Designing a minibinder against a DUF86 protein

The target is a DUF86 domain-containing protein from Epsilonproteobacteria.

Target sequence: MECIMNNTLFEMIRLYKEIEKSACIDFEDLRKKNLDEKFFEDYNNIRIVNSFLFNFSKLQDKIGSKLFKKFLYELQEIDSFEVSMIEILNILEKLNILQIDEWQRLREIRNILAHEYTYDLNERIENIQIAMEGFTFLQKILNRIEKKANETLKR

Starting binder: SEDEDWMILEILFAIRHALREMLREIDADGDDDDDAARAILRALLRVAKSAFQEVVRRMRRRSDDD

Co-folded model of the target and the binder:
């Protein structure tokens, strides 16, 4: 049981780090560019933005809906997957994985981005910029989970 | 601090979103008597955009200083 559960957690971390790597390639490309009207005239830039936003949303969803509970279960911090998200976040904060307010702001941003259909240039730029800043917090959270899992669950 | 910048950025993002939704509702009504409201909302959007970009610049510089 313990080996199977640990392998599943570490496989989940590995898979989500692959999503993170894909988003990171796009993130670094976007960091080098000026986000202006000319940026959106190049179709390759639109492809990079779409790839980045897709992986950002996917990563945030997978971390929040799957990884948090699996991580805490393997650390024996929770006994059931029916624990509320608020309780999960409180435990994660005590473990220095995240700050609850940071995570809640990420959720609000993702909800706004998921419901936006926009042709306004300034709105598109701001959506990309806020997602880029949010991505850095997702990277930190994923890395802290990986580090804690390695320290606690490996010899 | 990075936490304060992130909080400010999210607040400005949410305010910007709300102001744009208000403008869309006014434009959907098509009432010309709303010109003053449109002008005020656009001015608030310009201020919010400027503040948002300043925070982004500040967060970028902090990331680059290491």
């Amino acid at each position: 049981m313990e080996c199977i559960m640990n392998n599943t957690l570490f496989e989940m971390i590995r898979l989500y780090k692959e999503i993170e790597k894909s988003a990171c390639i796009d993130f670094e490309d976007l960091r080098k560019k000026n986000l202006d009207e000319k940026f959106f005239e190049d179709y390759n830039n639109i492809r990079i933005v779409n790839s980045f936003l897709f992986n950002f949303s996917k990563l945030q969803d997978k971390i929040g809906s799957k990884l948090f509970k699996k991580f805490l279960y393997e650390l024996q911090e929770i006994d059931s997957f029916e624990v509320s998200m608020i309780e999960i976040l409180n435990i994660l904060e005590k473990l220095n994985i995240l700050q609850i307010d940071e995570w809640q702001r990420l959720r609000e941003i993702r909800n706004i981005l998921a419901h936006e259909y926009t042709y306004d240039l300034n709105e598109r730029i701001e959506n990309i910029q806020i997602a880029m800043e949010g991505f850095t917090f997702l990277q930190k959270i994923l890395n802290r989970i990986e580090k804690k899992a390695n320290e606690t669950l490996k010899r | 601090s990075e936490d304060e910048d992130w909080m400010i950025l999210e607040i400005l993002f949410a305010i910007r979103h709300a102001l744009r939704e208000m403008l869309r509702e006014i434009d959907a009504d098509g009432d010309d008597d709303d010109d003053a409201a449109r002008a005020i909302l656009r001015a608030l959007l310009r201020v919010a955009k400027s503040a948002f970009q300043e925070v982004v610049r500040r967060m970028r510089r902090r990331s680059d200083d290491d």

Every structure and outcome here is a computed prediction, untested by experiment.

1. Would the Ile8Leu, Val56Tyr variant outcompete the starting binder for the target? Yes, plausibly, and by a wide predicted margin. On the binder's second helix, Val56 packs against target Gln129, while the larger tyrosine also reaches target Glu133. Position 8, on the first helix, makes no steady contact either way, so tyrosine is the likelier contributor, though it is not tested alone. This pair becomes the running best.

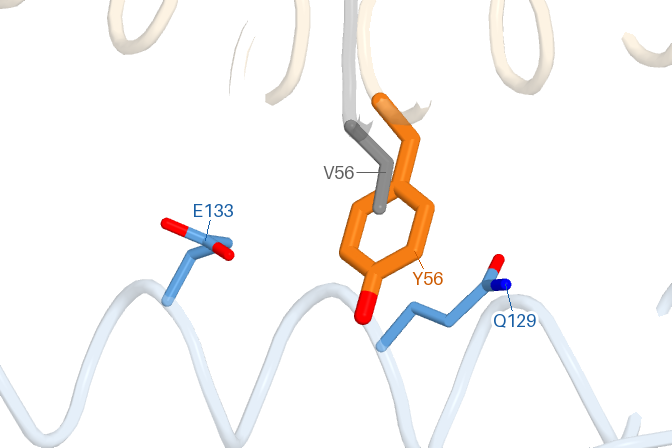
Val56Tyr beside target Gln129 and Glu133, with the old side chain gray, the new one orange and target residues blue. Dashes in these pictures mark polar contacts in a single prediction; some don't hold up in repeat predictions, and the text doesn't count them.

2. Is complex formation favoured or disfavoured by Asp3Trp, Met7Glu, Arg20Ser and Gln53Ser? Disfavoured, the prediction says. Trp3 finds new packing on target Glu102 and Phe137, and Glu7 pairs with target Arg105. However, Ser20 trades a salt bridge to target Glu123 for a hydrogen bond, and Ser53 loses the hydrogen bond to target Gln129. Those losses may outweigh the gains, and none of the substitutions is kept.

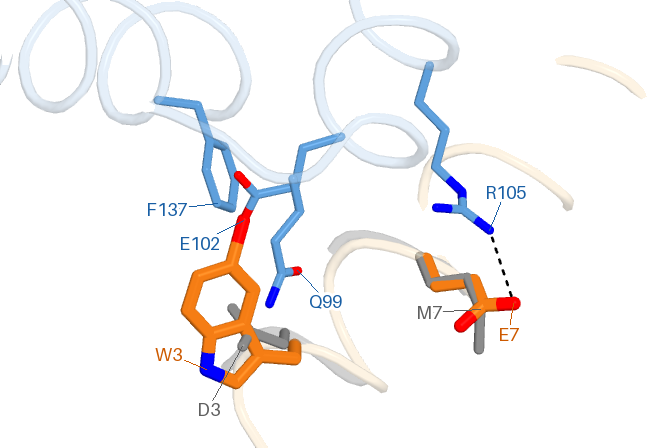
Asp3Trp and Met7Glu with target Gln99, Glu102, Arg105 and Phe137.

3. What is your best estimate: do Glu10Arg, Leu45Met and Phe52Tyr strengthen, weaken or preserve binding? They weaken it greatly, by this estimate, and no reliable complex emerges. In the running best, Glu10 lies against target Arg105 and Ile109, Phe52 rests on target Glu126, Gln129 and Ile130, and Leu45 only grazes the target. Arg10 might repel target Arg105, or the added hydroxyl at 52 might fit poorly. All three are dropped.

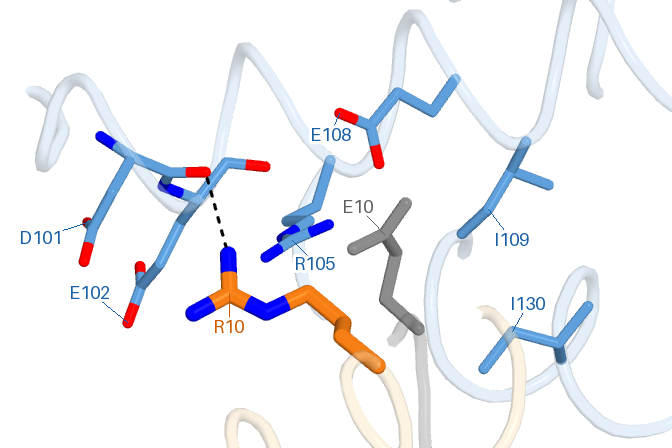
Glu10Arg with target Arg105, Glu108, Ile109 and neighbouring residues.

4. Would a variant with Met7Ala and Phe13Tyr beat the running best? No, it is predicted to lose. Ala7 still touches target Arg105. Tyr13, on the first helix, keeps target Ile109, Ile112 and Ile130, gives up Leu113 and hydrogen-bonds to Asn127. Nearby, binder Arg16 loses salt bridges to target Glu116 and Glu123. Either substitution could be responsible, and the pair is set aside.

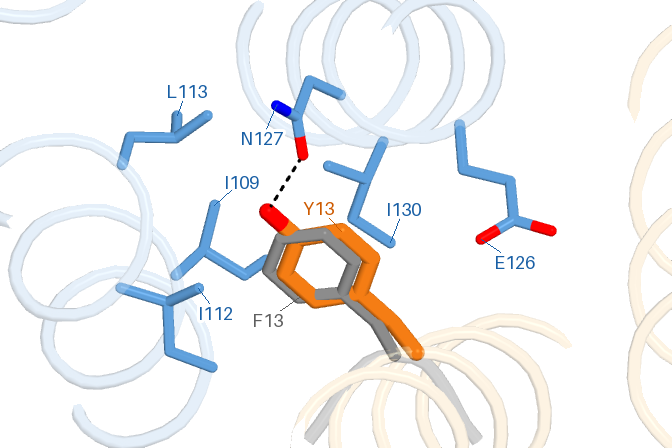
Phe13Tyr among target Ile109, Ile112, Leu113, Asn127 and Ile130.

5. Do Glu10Asp, Arg16Phe, Leu45Val and Tyr56Phe favour the complex? They strongly disfavour it in the prediction, which finds no dependable binding arrangement. The set shortens the acid lying on target Arg105 and Ile109, puts a ring where Arg16 meets target glutamates, trims peripheral Leu45 and removes the hydroxyl of Tyr56. Their effects cannot be separated, and the running best stands.

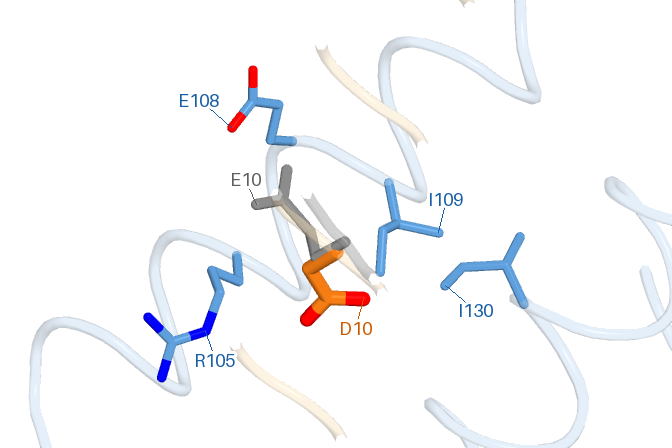
Glu10Asp, laid onto the earlier design's pose, with target Arg105, Glu108, Ile109 and Ile130.

6. How would you expect Trp6Ile, Met7Tyr and Phe52Arg to affect binding? The estimate is much weaker binding, with no trustworthy placement. Binder Trp6 spans target Leu106, Ile109, Ile130, Glu133, Gly134 and Phe137, a largely hydrophobic surface that isoleucine probably cannot cover. Arg52 also brings charge to a spot beside target Ile130, and Tyr7 adds bulk by target Arg105. Nothing carries forward.

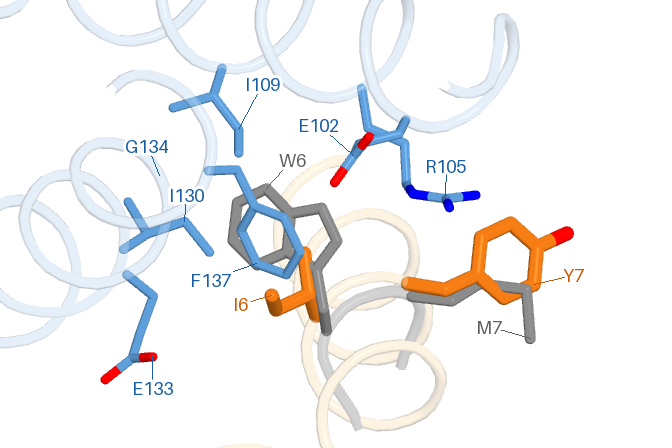
Trp6Ile and Met7Tyr, laid onto the earlier design's pose, with target Arg105, Ile109, Ile130 and Phe137.

7. Could Phe13Tyr with Asp34Leu outcompete the running best? No, it is predicted to fall far behind. Tyr13 again exchanges contact with target Leu113 for a hydrogen bond to Asn127, and binder Lys49 loses its salt bridge to target Asp120. Position 34, on the second helix, has no steady target contact before or after. The contacts do not explain so large a drop, and the variant is discarded.

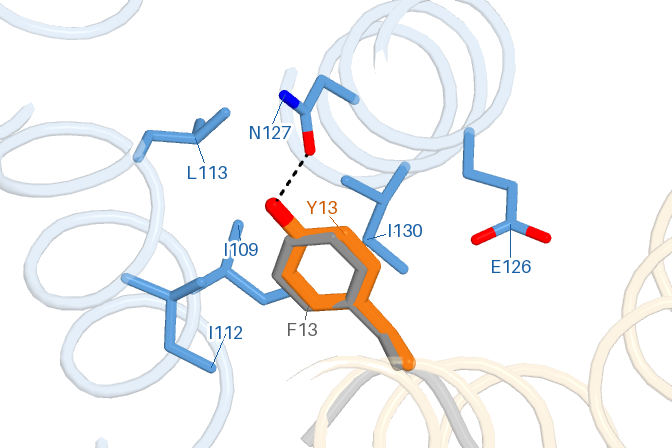
Phe13Tyr with target Ile109, Ile112, Leu113, Asn127 and Ile130.

8. Is association helped or hindered by Asp3Ile, Phe52Arg and Tyr56Arg? It is predicted to be badly hindered, and the binder cannot be placed with confidence. Asp3 has no steady contact to lose, but the rings at 52 and 56 cover the target's Glu126, Gln129, Ile130 and Glu133. Arginines might seem suited to those acids, yet flexible, charged chains may replace flat packing surfaces poorly. The running best is unchanged.

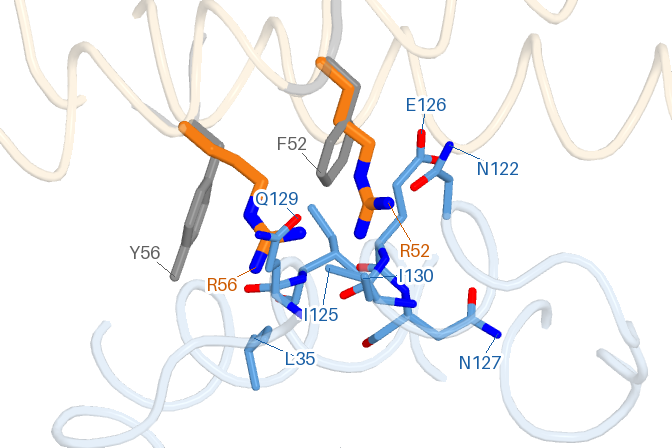
Phe52Arg and Tyr56Arg, laid onto the earlier design's pose, with target Glu126, Gln129 and Ile130.

9. Would you estimate that Leu9Asp, Leu45Ile, Gln53Glu and Tyr56Phe strengthen, weaken or preserve binding? They weaken it sharply, by this estimate, leaving no convincing complex. Binder Leu9 packs on target Ile130 and Glu133, so aspartate would put a negative charge against a hydrophobic residue and another acid. That is a plausible cause, but Glu53 also alters a hydrogen-bond partner of target Gln129, and position 56 loses its hydroxyl. All four are dropped.

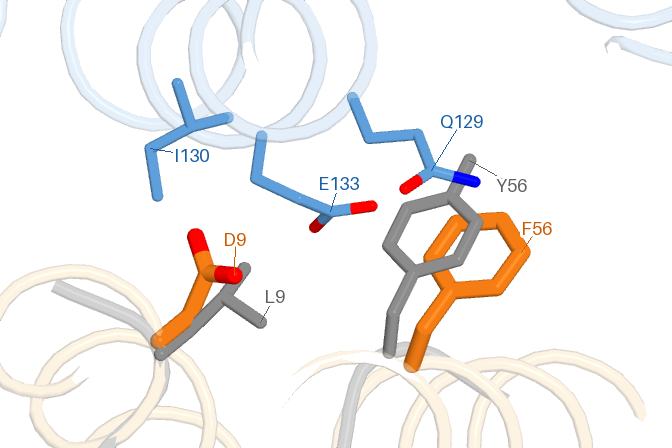
Tyr56Phe and Leu9Asp, laid onto the earlier design's pose, with target Gln129, Ile130 and Glu133.

10. Would the Glu10Thr, Ile11Ser, Phe13Tyr variant win against the running best? Yes, the prediction suggests it would. Thr10 keeps the packing on target Arg105 and Ile109, adds a hydrogen bond to Arg105 and removes a negative charge near target Glu108. Ser11 also hydrogen-bonds to target Arg105, where isoleucine made no steady contact. Tyr13 bonds to target Asn127, as it did in two losing variants, so the small hydroxyl side chains probably make the difference. All three enter the running best.

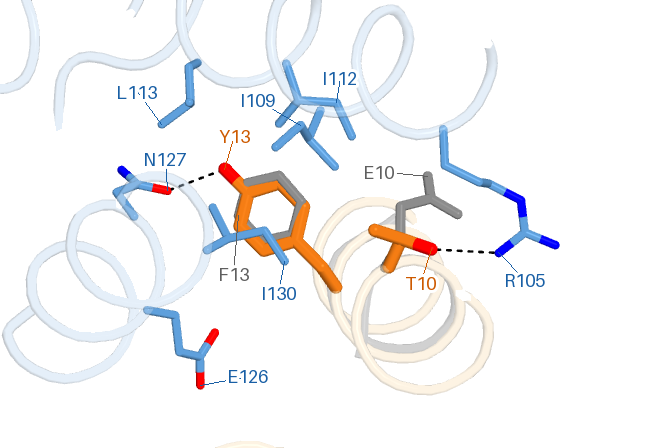
Phe13Tyr and Glu10Thr with target Arg105, Ile109, Ile112, Asn127 and Ile130.

11. Is complex formation favoured by Arg16His and Tyr56Asn? It is heavily disfavoured, as computed. His16 still packs on target Glu126, with a hydrogen bond replacing the salt bridge. Asn56 touches target Gln129 but no longer Glu133, and binder Arg60 also loses its salt bridge to that glutamate. This fits the idea that position 56 needs a large ring, although His16 may contribute. Neither is kept.

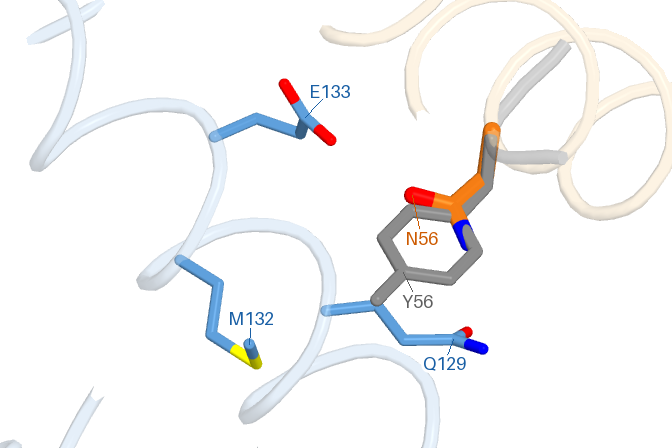
Tyr56Asn with target Gln129, Met132 and Glu133.

12. What is your estimate for binding with Glu2Met, Tyr13Trp, Arg20Phe and Arg24Tyr? Far weaker, by this prediction, with no credible docked structure. The set removes the charges that pair binder Glu2 with target Lys140, Arg20 with target Asp120, Glu123 and Glu126, and Arg24 with target Glu123. Tryptophan may also crowd the target isoleucines around position 13. The running best stays.

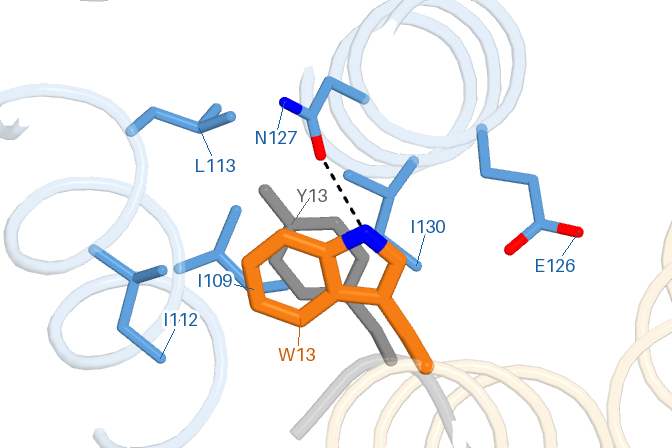
Tyr13Trp among target Ile109, Ile112, Leu113, Asn127 and Ile130.

13. Would a binder carrying Glu2Gln, Arg20Glu and Arg60Asn outcompete the running best? No, it is expected to lose by a long way. Glu20 abandons arginine's salt bridges and sits near the like charges of target Glu116 and Glu123, the most obvious suspect. Gln2 only brushes target Lys140, and Asn60 reduces a salt bridge with target Glu133 to a hydrogen bond. None is adopted.

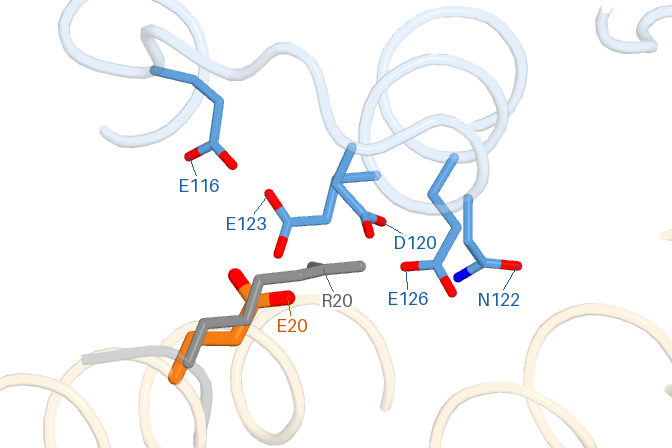
Arg20Glu with target Glu116, Asp120, Glu123 and Glu126.

14. Do Met7Phe, Tyr13Phe, Arg16Phe and Asp64Met favour or disfavour the complex? They are predicted to disfavour it strongly. Phe13 regains target Leu113 but cannot hydrogen-bond to Asn127. Phe7 keeps only the packing on target Arg105, losing Asp101 and Glu102. Phe16 and Met64 give up salt bridges to target Glu126 and Arg31, respectively. The losses may add up, and the set is rejected.

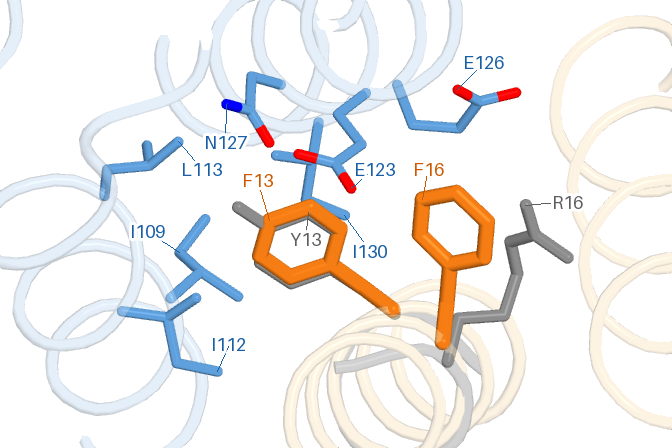
Tyr13Phe and Arg16Phe with target Ile109, Leu113, Glu126, Asn127 and Ile130.

15. Do you expect Asp3Leu and Arg24Ser to strengthen, weaken or preserve binding? They roughly preserve it, by this estimate. Near the binder's N-terminus, Leu3 packs on target Gln99 and Glu102, losing a hydrogen bond to the first but removing a like charge beside the second. Ser24 forfeits the salt bridge to target Glu123. Either these contacts matter little or the effects cancel, and the running best is retained.

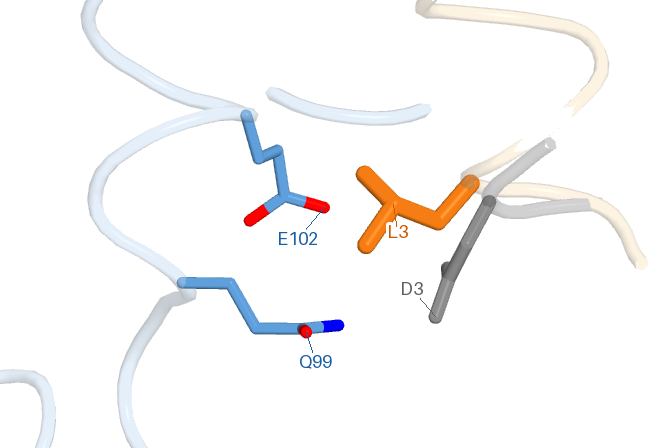
Asp3Leu with target Gln99 and Glu102.

16. Would the Asp3Ser, Arg16Met, Met22Gln, Lys49Gln variant outcompete the running best? Yes, in the prediction it comes out ahead. Ser3 keeps the hydrogen bond to target Gln99 and bonds to Glu102, which aspartate probably repelled. Met16 packs on target Glu126 without a salt bridge, while Gln49 hydrogen-bonds to that glutamate instead of Lys49's partner, target Asn122. Position 22 makes no steady contact. The credit cannot be divided, and all four carry forward.

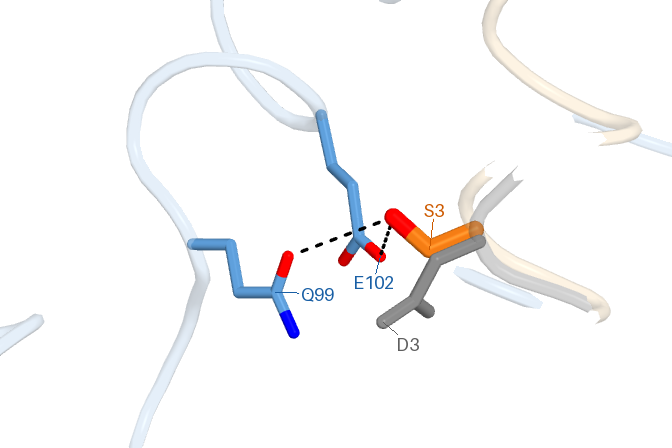
Asp3Ser with target Gln99 and Glu102.

17. Is the complex favoured or disfavoured by Tyr13Ile, Tyr56Asn, Met59His and Arg60Ile? Greatly disfavoured, according to the prediction. Ile13 loses target Ile112 and the hydrogen bond to Asn127. Asn56 again falls short of target Glu133, and Ile60 cannot form a salt bridge with it. His59 adds a hydrogen bond to that glutamate, apparently too little to compensate. These substitutions are left behind.

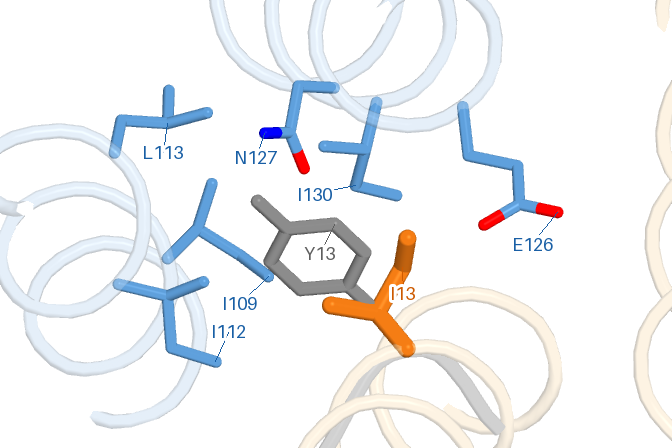
Tyr13Ile among target Ile109, Ile112, Leu113, Asn127 and Ile130.

The best design overall comes from round 16 and includes the substitutions of rounds 1 and 10. It is predicted to bind far better than the starting binder, with a confidently modelled interface.

Final binder: SESEDWMLLTSLYAIMHALREQLREIDADGDDDDDAARAILRALLRVAQSAFQEVYRRMRRRSDDD

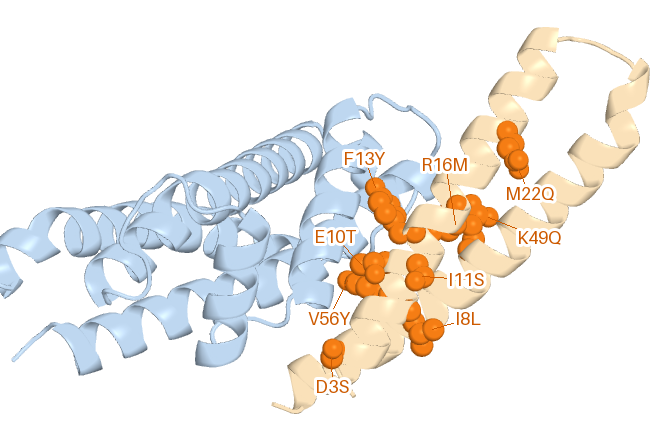
The final complex, with the target pale blue, the binder pale orange and side chains that differ from the start as orange spheres.

So what does this target want? Since substitutions always came in groups, each preference is an inference. The predictions favour a hydrophobic core of binder Trp6, Leu9, an aromatic ring at 13 and Phe52, covering target Leu106, Ile109, Ile112, Ile130 and Phe137. Tyrosine at 13 adds a hydrogen bond to target Asn127, though its benefit depends on the accompanying substitutions. Tyr56 is favoured across target Gln129 and Glu133, and every variant replacing it fares much worse.

Around that core, the predictions favour small hydroxyl side chains: Ser3 by target Gln99 and Glu102, and Thr10 and Ser11 by target Arg105. They favour a positive Arg20 facing target Asp120, Glu123 and Glu126, whereas binder positions 16, 24 and 49 can apparently do without charge. What they suggest avoiding is an acid at 9 or 20, arginine at 10 or in place of the second helix's rings, and smaller non-aromatic residues at 6, 13 or 56.